A tyrosine on one helix of the target is the landmark of this site, with aromatic side chains of the starting nanobody gathered against it. The rest of the surface takes in a loop and further helical stretches, mixing charged, polar and hydrophobic groups. The target is a Gfo/Idh/MocA-like oxidoreductase C-terminal domain-containing protein from Halogeometricum borinquense.

Target sequence: MGATFLLVVPNEEQTLETGKTVYQYHVENSKYDDTLADLPPYQYFKNDLQQDGTFMIYEKPTTSVVDAGEPSMQEIQYKYEDDDHVVRDPEGLDLFIQSLETARENLQRDGDLSEGKDRTIEMCINLIEFAKKNEYGISF

Starting nanobody: EVQLVESGGGVVQPGGSLRLSCVASRIDYFLPFVAWYRQTPGNQRDWLATINFFGDTEYADSVKGRFTVSRDNAKNTVYLQMNSLRPEDTALYYCRDEKHGYWGQGTLVTVSS

Structure prediction before any mutation:
């Protein structure tokens, strides 16, 4: 299935069926503005709209994009994640962006950067920038 | 509540081509990550290809170079272009919404000499 970026909104604590407490990963519909940062269109996520007017944002690059990046996304996640497995630290978020930018450069150099991969990389960077702007997080 | 619907299956000769289509049963349901699978009797479904919203794709080695997954977001449709078909490609082909786990009913492809 490949890796998934999950935009995490630290606005609610929730207890899972297992008894563990996690932060609920939502964005309120009124806070998502896809016109300011070339984020995915709202309609891309509206299928997941919850009764409380929130929805979960995620997108994933393919394995070939993830594998082309440096530093490794998995290593960034491990080093910078909090107890809820979310990277909120701006240094960690900047490293996610660096990994994606390096992936784009490496794929282009090797002749493997399709339009779809390039657009996916750009959207993932925009989601990380959105998270930084709003003091949200990313969970890889 | 939501079903995916495949179409485009049929009978072709070896070396032939077919294009399969995948749509949602509801016009207001936007297809997210979609993958194609195939299944022969008595076997598990085999993953073939995946496409995300922006057209980033991944392929199983068995079909790389012969099959192409694509999407037209204005029509909310995902396609599987199958070229250079072989008898071993004979199977029931499914699309799947990988975000929510919804399947289609399948469309039969028969490659017969």
């Amino acid at each position: 299935m490949g890796a998934t970026f999950l935009l995490v909104v630290p606005n609610e604590e929730q207890t899972l069926e297992t008894g563990k407490t996690v932060y609920q990963y939502h964005v309120e519909n009124s806070k998502y503005d896809d016109t300011l940062a070339d984020l995915p269109p709202y309609q891309y996520f509206k299928n997941d709209l919850q009764q409380d007017g929130t929805f979960m944002i995620y997108e994933k690059p393919t394995t070939s994009v993830v594998d082309a990046g440096e530093p490794s996304m998995q290593e960034i996640q491990y080093k910078y994640e909090d107890d809820d497995h979310v990277v909120r630290d701006p240094e960690g978020l900047d490293l996610f962006i660096q990994s994606l930018e390096t992936a784009r450069e490496n794929l282009q150099r090797d002749g493997d950067l399709s339009e779809g991969k390039d657009r996916t990389i750009e959207m993932c960077i925009n989601l990380i920038e959105f998270a930084k702007k709003n003091e949200y997080g990313i969970s890889f | 509540e939501v079903q995916l619907v495949e179409s485009g299956g049929g009978v072709v000769q070896p070396g032939g081509s077919l294009r399969l289509s995948c749509v949602a049963s509801r016009i207001d349901y936007f297809l997210p990550f979609v993958a194609w699978y195939r299944q022969t009797p008595g076997n598990q479904r085999d993953w073939l290809a995946t496409i995300n919203f922006f057209g980033d794709t991944e392929y199983a080695d068995s079909v790389k170079g012969r099959f192409t997954v694509s999407r037209d977001n204005a029509k909310n449709t995902v396609y599987l272009q199958m070229n250079s078909l072989r008898p071993e490609d004979t199977a029931l082909y499914y699309c799947r919404d990988e975000k929510h786990g919804y399947w289609g009913q399948g469309t039969l492809v028969t490659v017969s000499s």

Every structure and effect here comes from a prediction of the complex, and none is measured. Numbering runs sequentially along each chain, with no antibody scheme.

At the start, binder F30 in CDR1 and F53 in CDR2 rest on that tyrosine, target Y44. CDR1 also meets target N47, CDR2 spans the target loop around T62 and the helix around T120, and CDR3 reaches target D48 and Y58.

The first variant combines P32V and F54H, and predicted binding is sharply down. Binder P32 only grazes target Y44, while binder F54 lies against target R119 and M123. The variant has no reliable pose, so there are no new contacts to read, and the loss cannot be assigned to either mutation.

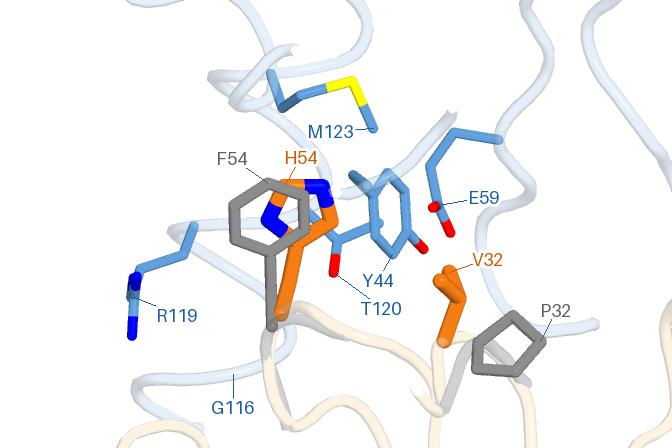
P32V and F54H are laid onto the earlier pose near target Y44, R119 and M123, with old side chains gray, new ones orange and target residues blue. In every panel, a dashed line is a polar contact in that particular model; a bond that most other predictions lack is treated as absent in the text.

With F53L and H100A, the modelled hold on the target is essentially unchanged. Binder F53 sits against target P41 and Y44, whereas leucine only brushes Y44 and its surroundings. Alanine gives up the hydrogen bond from binder H100 to target D48, and a backbone hydrogen bond to target N47 passes from binder F30 to D28. The contacts do not explain why these losses cost so little. The starting design remains the running best.

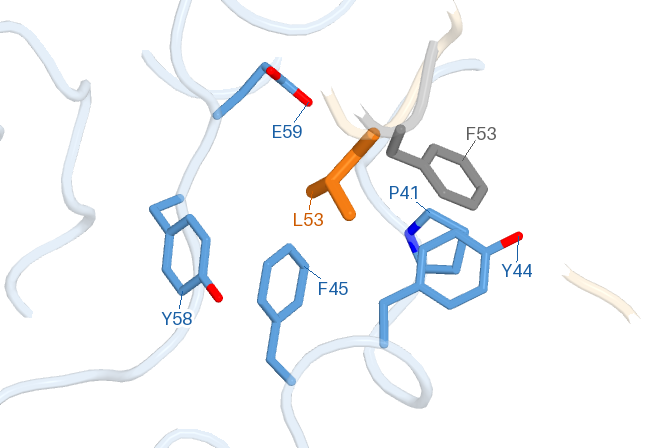
F53L is shown with target P41, Y44, F45, Y58 and E59.

The E58N and K99F variant is predicted to bind far less strongly. Binder E58 leans on target T62, and binder K99 pairs with target D48 while lying against Y58. The mutations remove a charge from both CDR2 and CDR3, and without a trustworthy pose their effects cannot be separated.

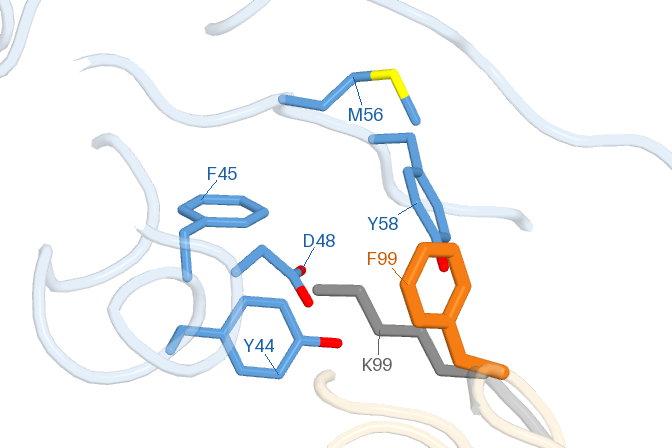
K99F is overlaid on the earlier pose beside target Y44, D48 and Y58.

With D56R and K99L applied, computed binding is greatly reduced. Binder D56 hydrogen-bonds to target T62 and forms a salt bridge with target K117, so an arginine there would plausibly be repelled. But leucine also changes the CDR3 contact with target D48 and Y58, and the variant cannot be placed with confidence, so the cause stays open.

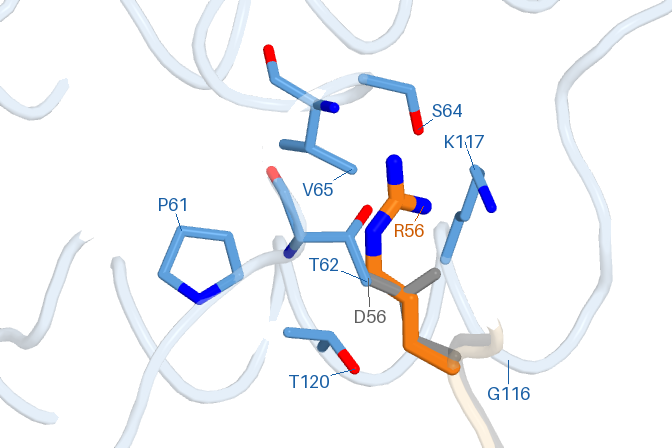
D56R is set onto the earlier pose among target T62, G116, K117 and T120.

For F54M with D56L, the prediction is that binding falls steeply. Methionine replaces the ring lying on target R119 and M123, and leucine can supply neither the hydrogen bond to target T62 nor the charge facing K117. No dependable pose emerges, and the starting design still stands.

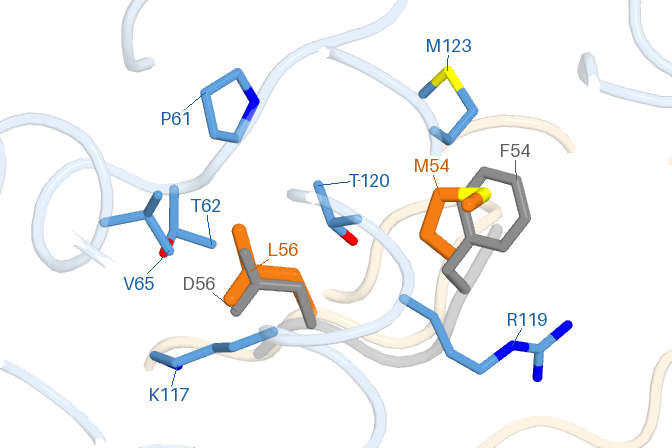
F54M and D56L are laid onto the earlier pose near target T62, K117, R119 and M123.

With K99D alone, the binder's predicted hold tightens greatly. The lysine had paired with target D48; the aspartate pairs with target K60 instead, hydrogen-bonds to target Y44 and Y58, and keeps the packing on Y58. A short carboxylate seems to suit this cluster of tyrosines and lysine better than a long cation does. Elsewhere, binder D56 settles against target T120 and binder E58 against S64, while binder F30 comes off Y44. K99D is carried forward in the running best.

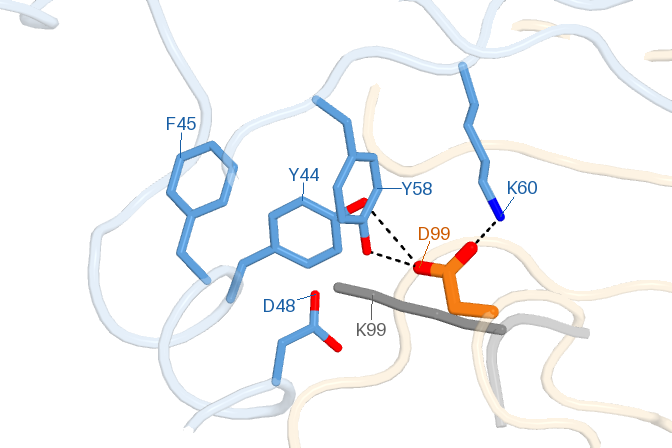
K99D is shown with target Y44, D48, Y58 and K60.

The H100N variant is expected to bind less strongly than this new running best. The histidine hydrogen-bonds to target D48, but asparagine finds no lasting partner, and a new hydrogen bond from binder E58 to the backbone of target T63 does not make up the difference. The shorter side chain may simply not reach. Alanine was tolerated here alongside F53L and with K99 still present, so the histidine's value may depend on its surroundings.

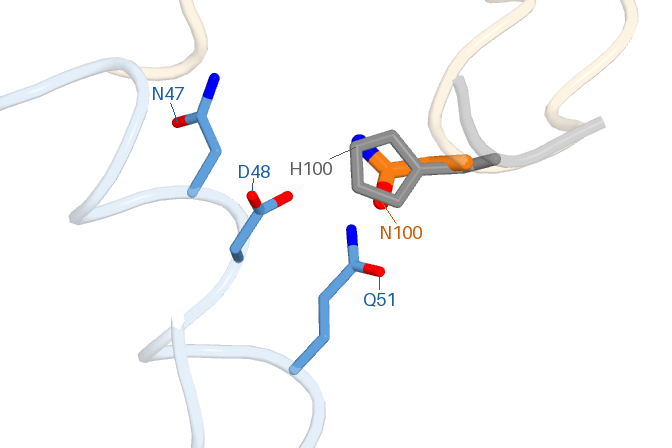
H100N is shown beside target N47, D48 and Q51.

With D56N applied, modelled binding is severely reduced. The aspartate hydrogen-bonds to the side chain and backbone of target T62, touches T120 and pairs with K117. Asparagine has nearly the same shape, yet the variant has no convincing pose. This single mutation suggests that the negative charge itself matters, which also fits the losses in the variants carrying arginine or leucine here.

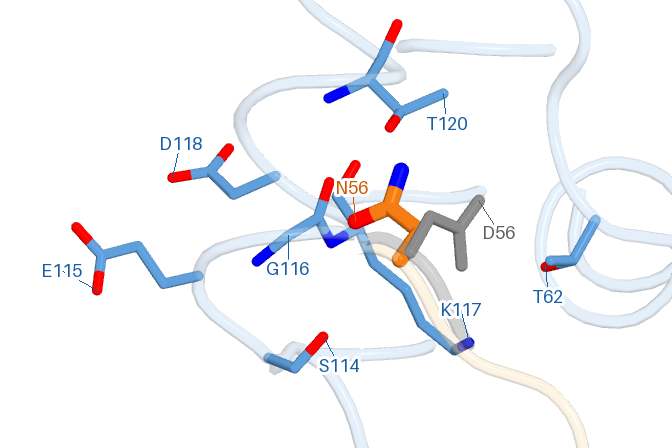
D56N is overlaid on the earlier pose near target T62, K117 and T120.

The call for E58Y is that predicted binding drops a long way. In the running best, binder E58 lies against target T62 and S64 and hydrogen-bonds to both, including the backbone of S64. A bulky neutral ring is probably a poor substitute for a carboxylate at the start of this helix, though there is no reliable pose to confirm it.

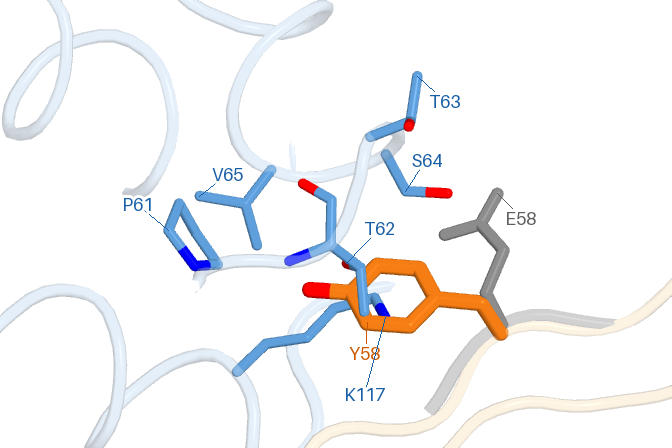
E58Y is set onto the earlier pose beside target T62, T63 and S64.

With F30N and N52Q, the computed hold loosens drastically. Binder F30 rests on target Q43 and bonds through its backbone to N47, while binder N52 hydrogen-bonds to target T120 and the backbone of K60. Glutamine may be too long for that bridge, and asparagine offers less packing surface than phenylalanine. The pose is uncertain, and either could be responsible.

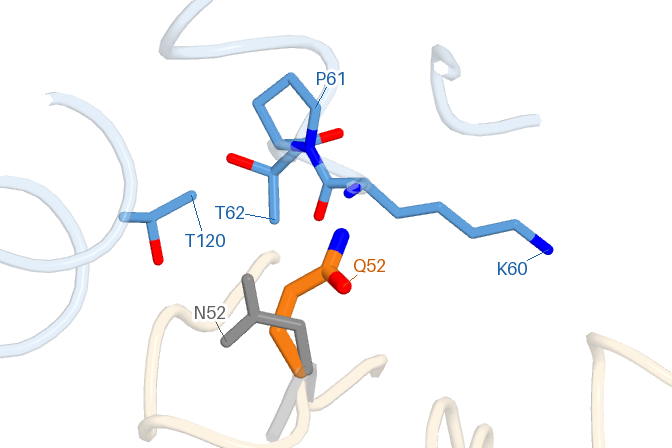
N52Q is laid onto the earlier pose among target K60, P61, T62 and T120.

The F54T and D99Q variant is predicted to bind much more weakly. Threonine has little surface to offer target R119 and M123 compared with the ring, and glutamine cannot keep the salt bridge to target K60. Both are plausible costs, but the modelled complex is too uncertain to distinguish them.

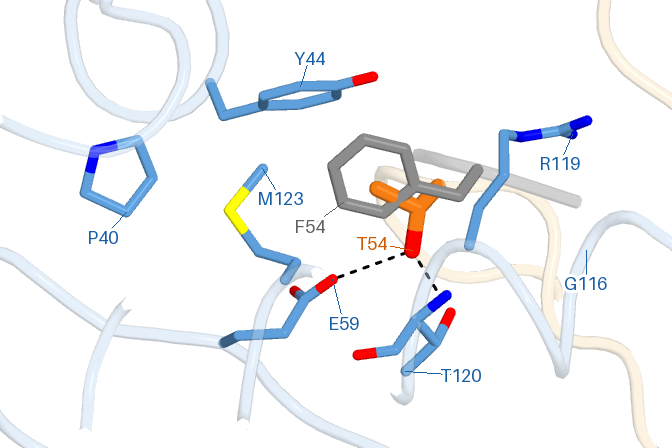
F54T is shown with target E59, R119, T120 and M123.

With F30L applied, predicted binding is maintained. Leucine lies against target Q43 as phenylalanine does, and the backbone hydrogen bond to target N47 survives. A sizeable hydrophobic side chain apparently suffices, aromatic or not. With no clear gain, the running best keeps F30.

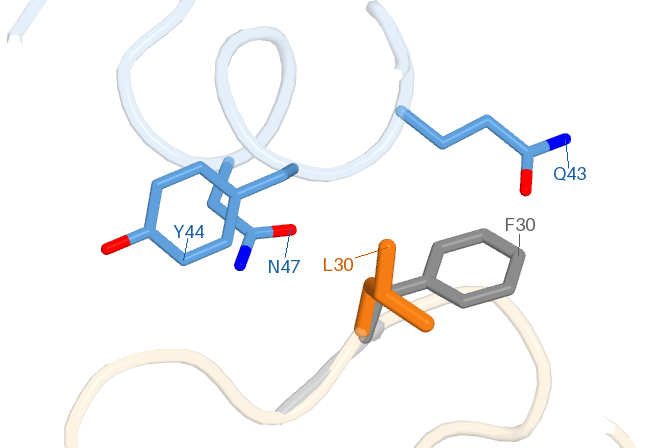
F30L is shown beside target Q43, Y44 and N47.

For Y29V with E58S, computed binding is far down. Binder Y29 covers target N47, and binder E58 bonds to target T62 and S64. Both replacements are shorter and may fall out of reach of those partners, but no credible pose is available to show which matters.

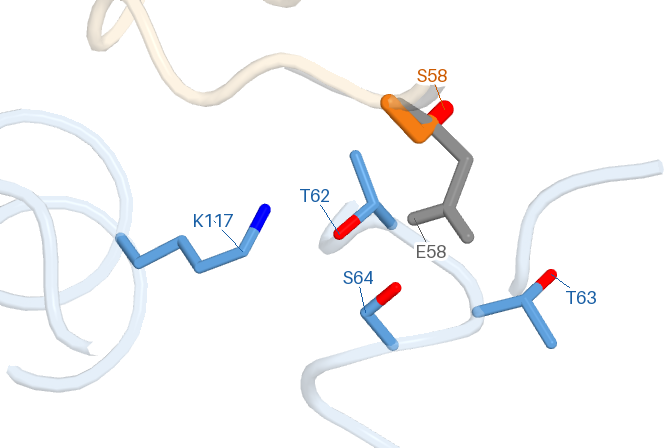
E58S is overlaid on the earlier pose near target T62, T63 and S64.

With F54H and G55N, the modelled hold tightens. Histidine keeps the packing on target R119 and M123, extends it to T120 and adds a hydrogen bond to target E59. Binder N55, like the glycine before it, only skims target G116. Binder F30 regains target Y44 and binder E58 bonds to the backbone of T63, while binder F53 leaves P41.

The contacts point to the histidine, a polar ring on a partly polar surface, although neither mutation is tested alone. F54H also appeared in the first variant, so that loss may reflect P32V or the absence of K99D and G55N. Both new mutations join the running best.

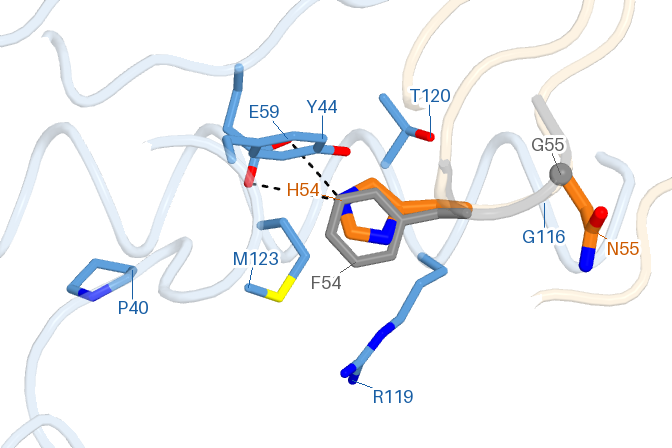
F54H and G55N are shown with target E59, G116, R119, T120 and M123.

The F30K and F33Q variant is expected to bind less strongly. Lysine keeps the contact with target Q43 and the backbone bond to N47 but loses Y44. Glutamine still rests on target K60, as binder F33 did, and binder E98 gains a backbone hydrogen bond to that lysine. Reduced hydrophobic packing is a reasonable explanation, at either position or both, and neither mutation is kept.

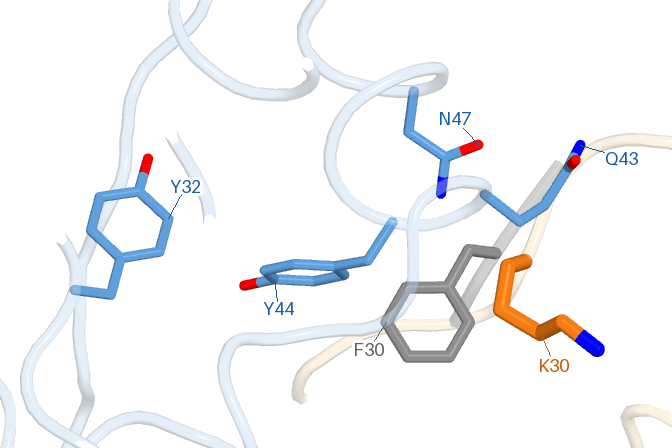
F30K is shown with target Y32, Q43, Y44 and N47.

With F30S applied, predicted binding is greatly reduced. The packing on target Q43 and Y44 disappears along with the backbone hydrogen bond, leaving only a glancing contact with target N47. Since leucine and lysine both preserve that bond, a large side chain probably helps hold this part of CDR1 in place.

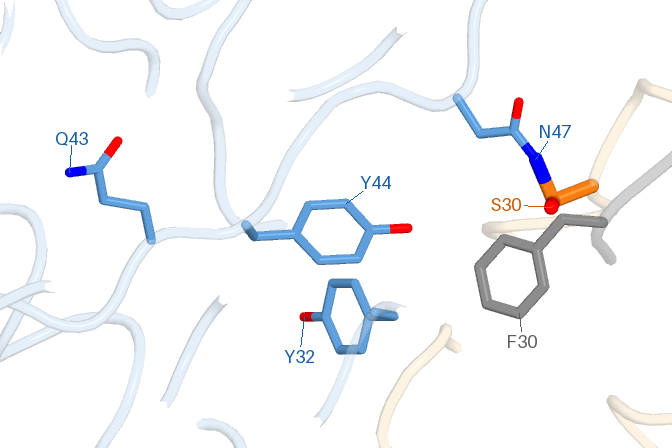
F30S is shown near target Y32, Q43, Y44 and N47.

The best design overall carries F54H, G55N and K99D. It is predicted to bind far better than the starting nanobody, with moderate confidence in the modelled interface.

Final sequence: EVQLVESGGGVVQPGGSLRLSCVASRIDYFLPFVAWYRQTPGNQRDWLATINFHNDTEYADSVKGRFTVSRDNAKNTVYLQMNSLRPEDTALYYCRDEDHGYWGQGTLVTVSS

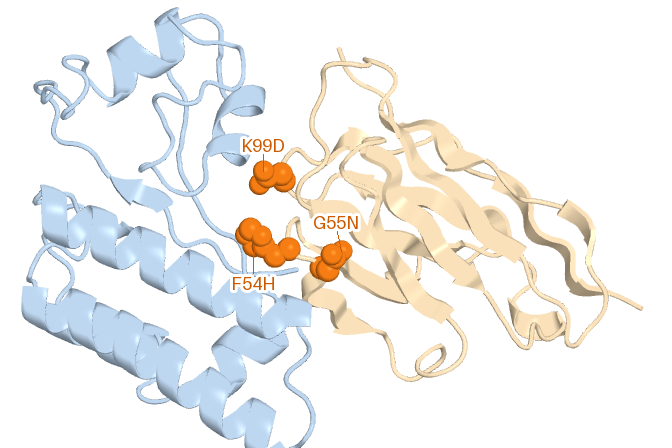
The whole final complex is shown with the target pale blue, the binder pale orange and the side chains that differ from the start as orange spheres.

The predictions favor a binder that meets the target's lysines with short acidic side chains: binder D99 by target K60 and Y58, and binder D56 by target K117 and T62. They favor a large hydrophobic residue at binder position 30 against target Q43 and Y44, and a ring at 54 against target R119 and M123, best as a histidine that reaches target E59, accompanied by binder N55. Polar support comes from binder E58 near target T62 and T63 and binder H100 at target D48. Binder Y29, F33 and N52 are reasonable to keep, though they were only changed alongside other mutations. The changes to avoid, on these predictions, are removing the charge at 56, putting a bulky ring at 58, shrinking 30 to a small polar residue and, less severely, exchanging H100 for asparagine.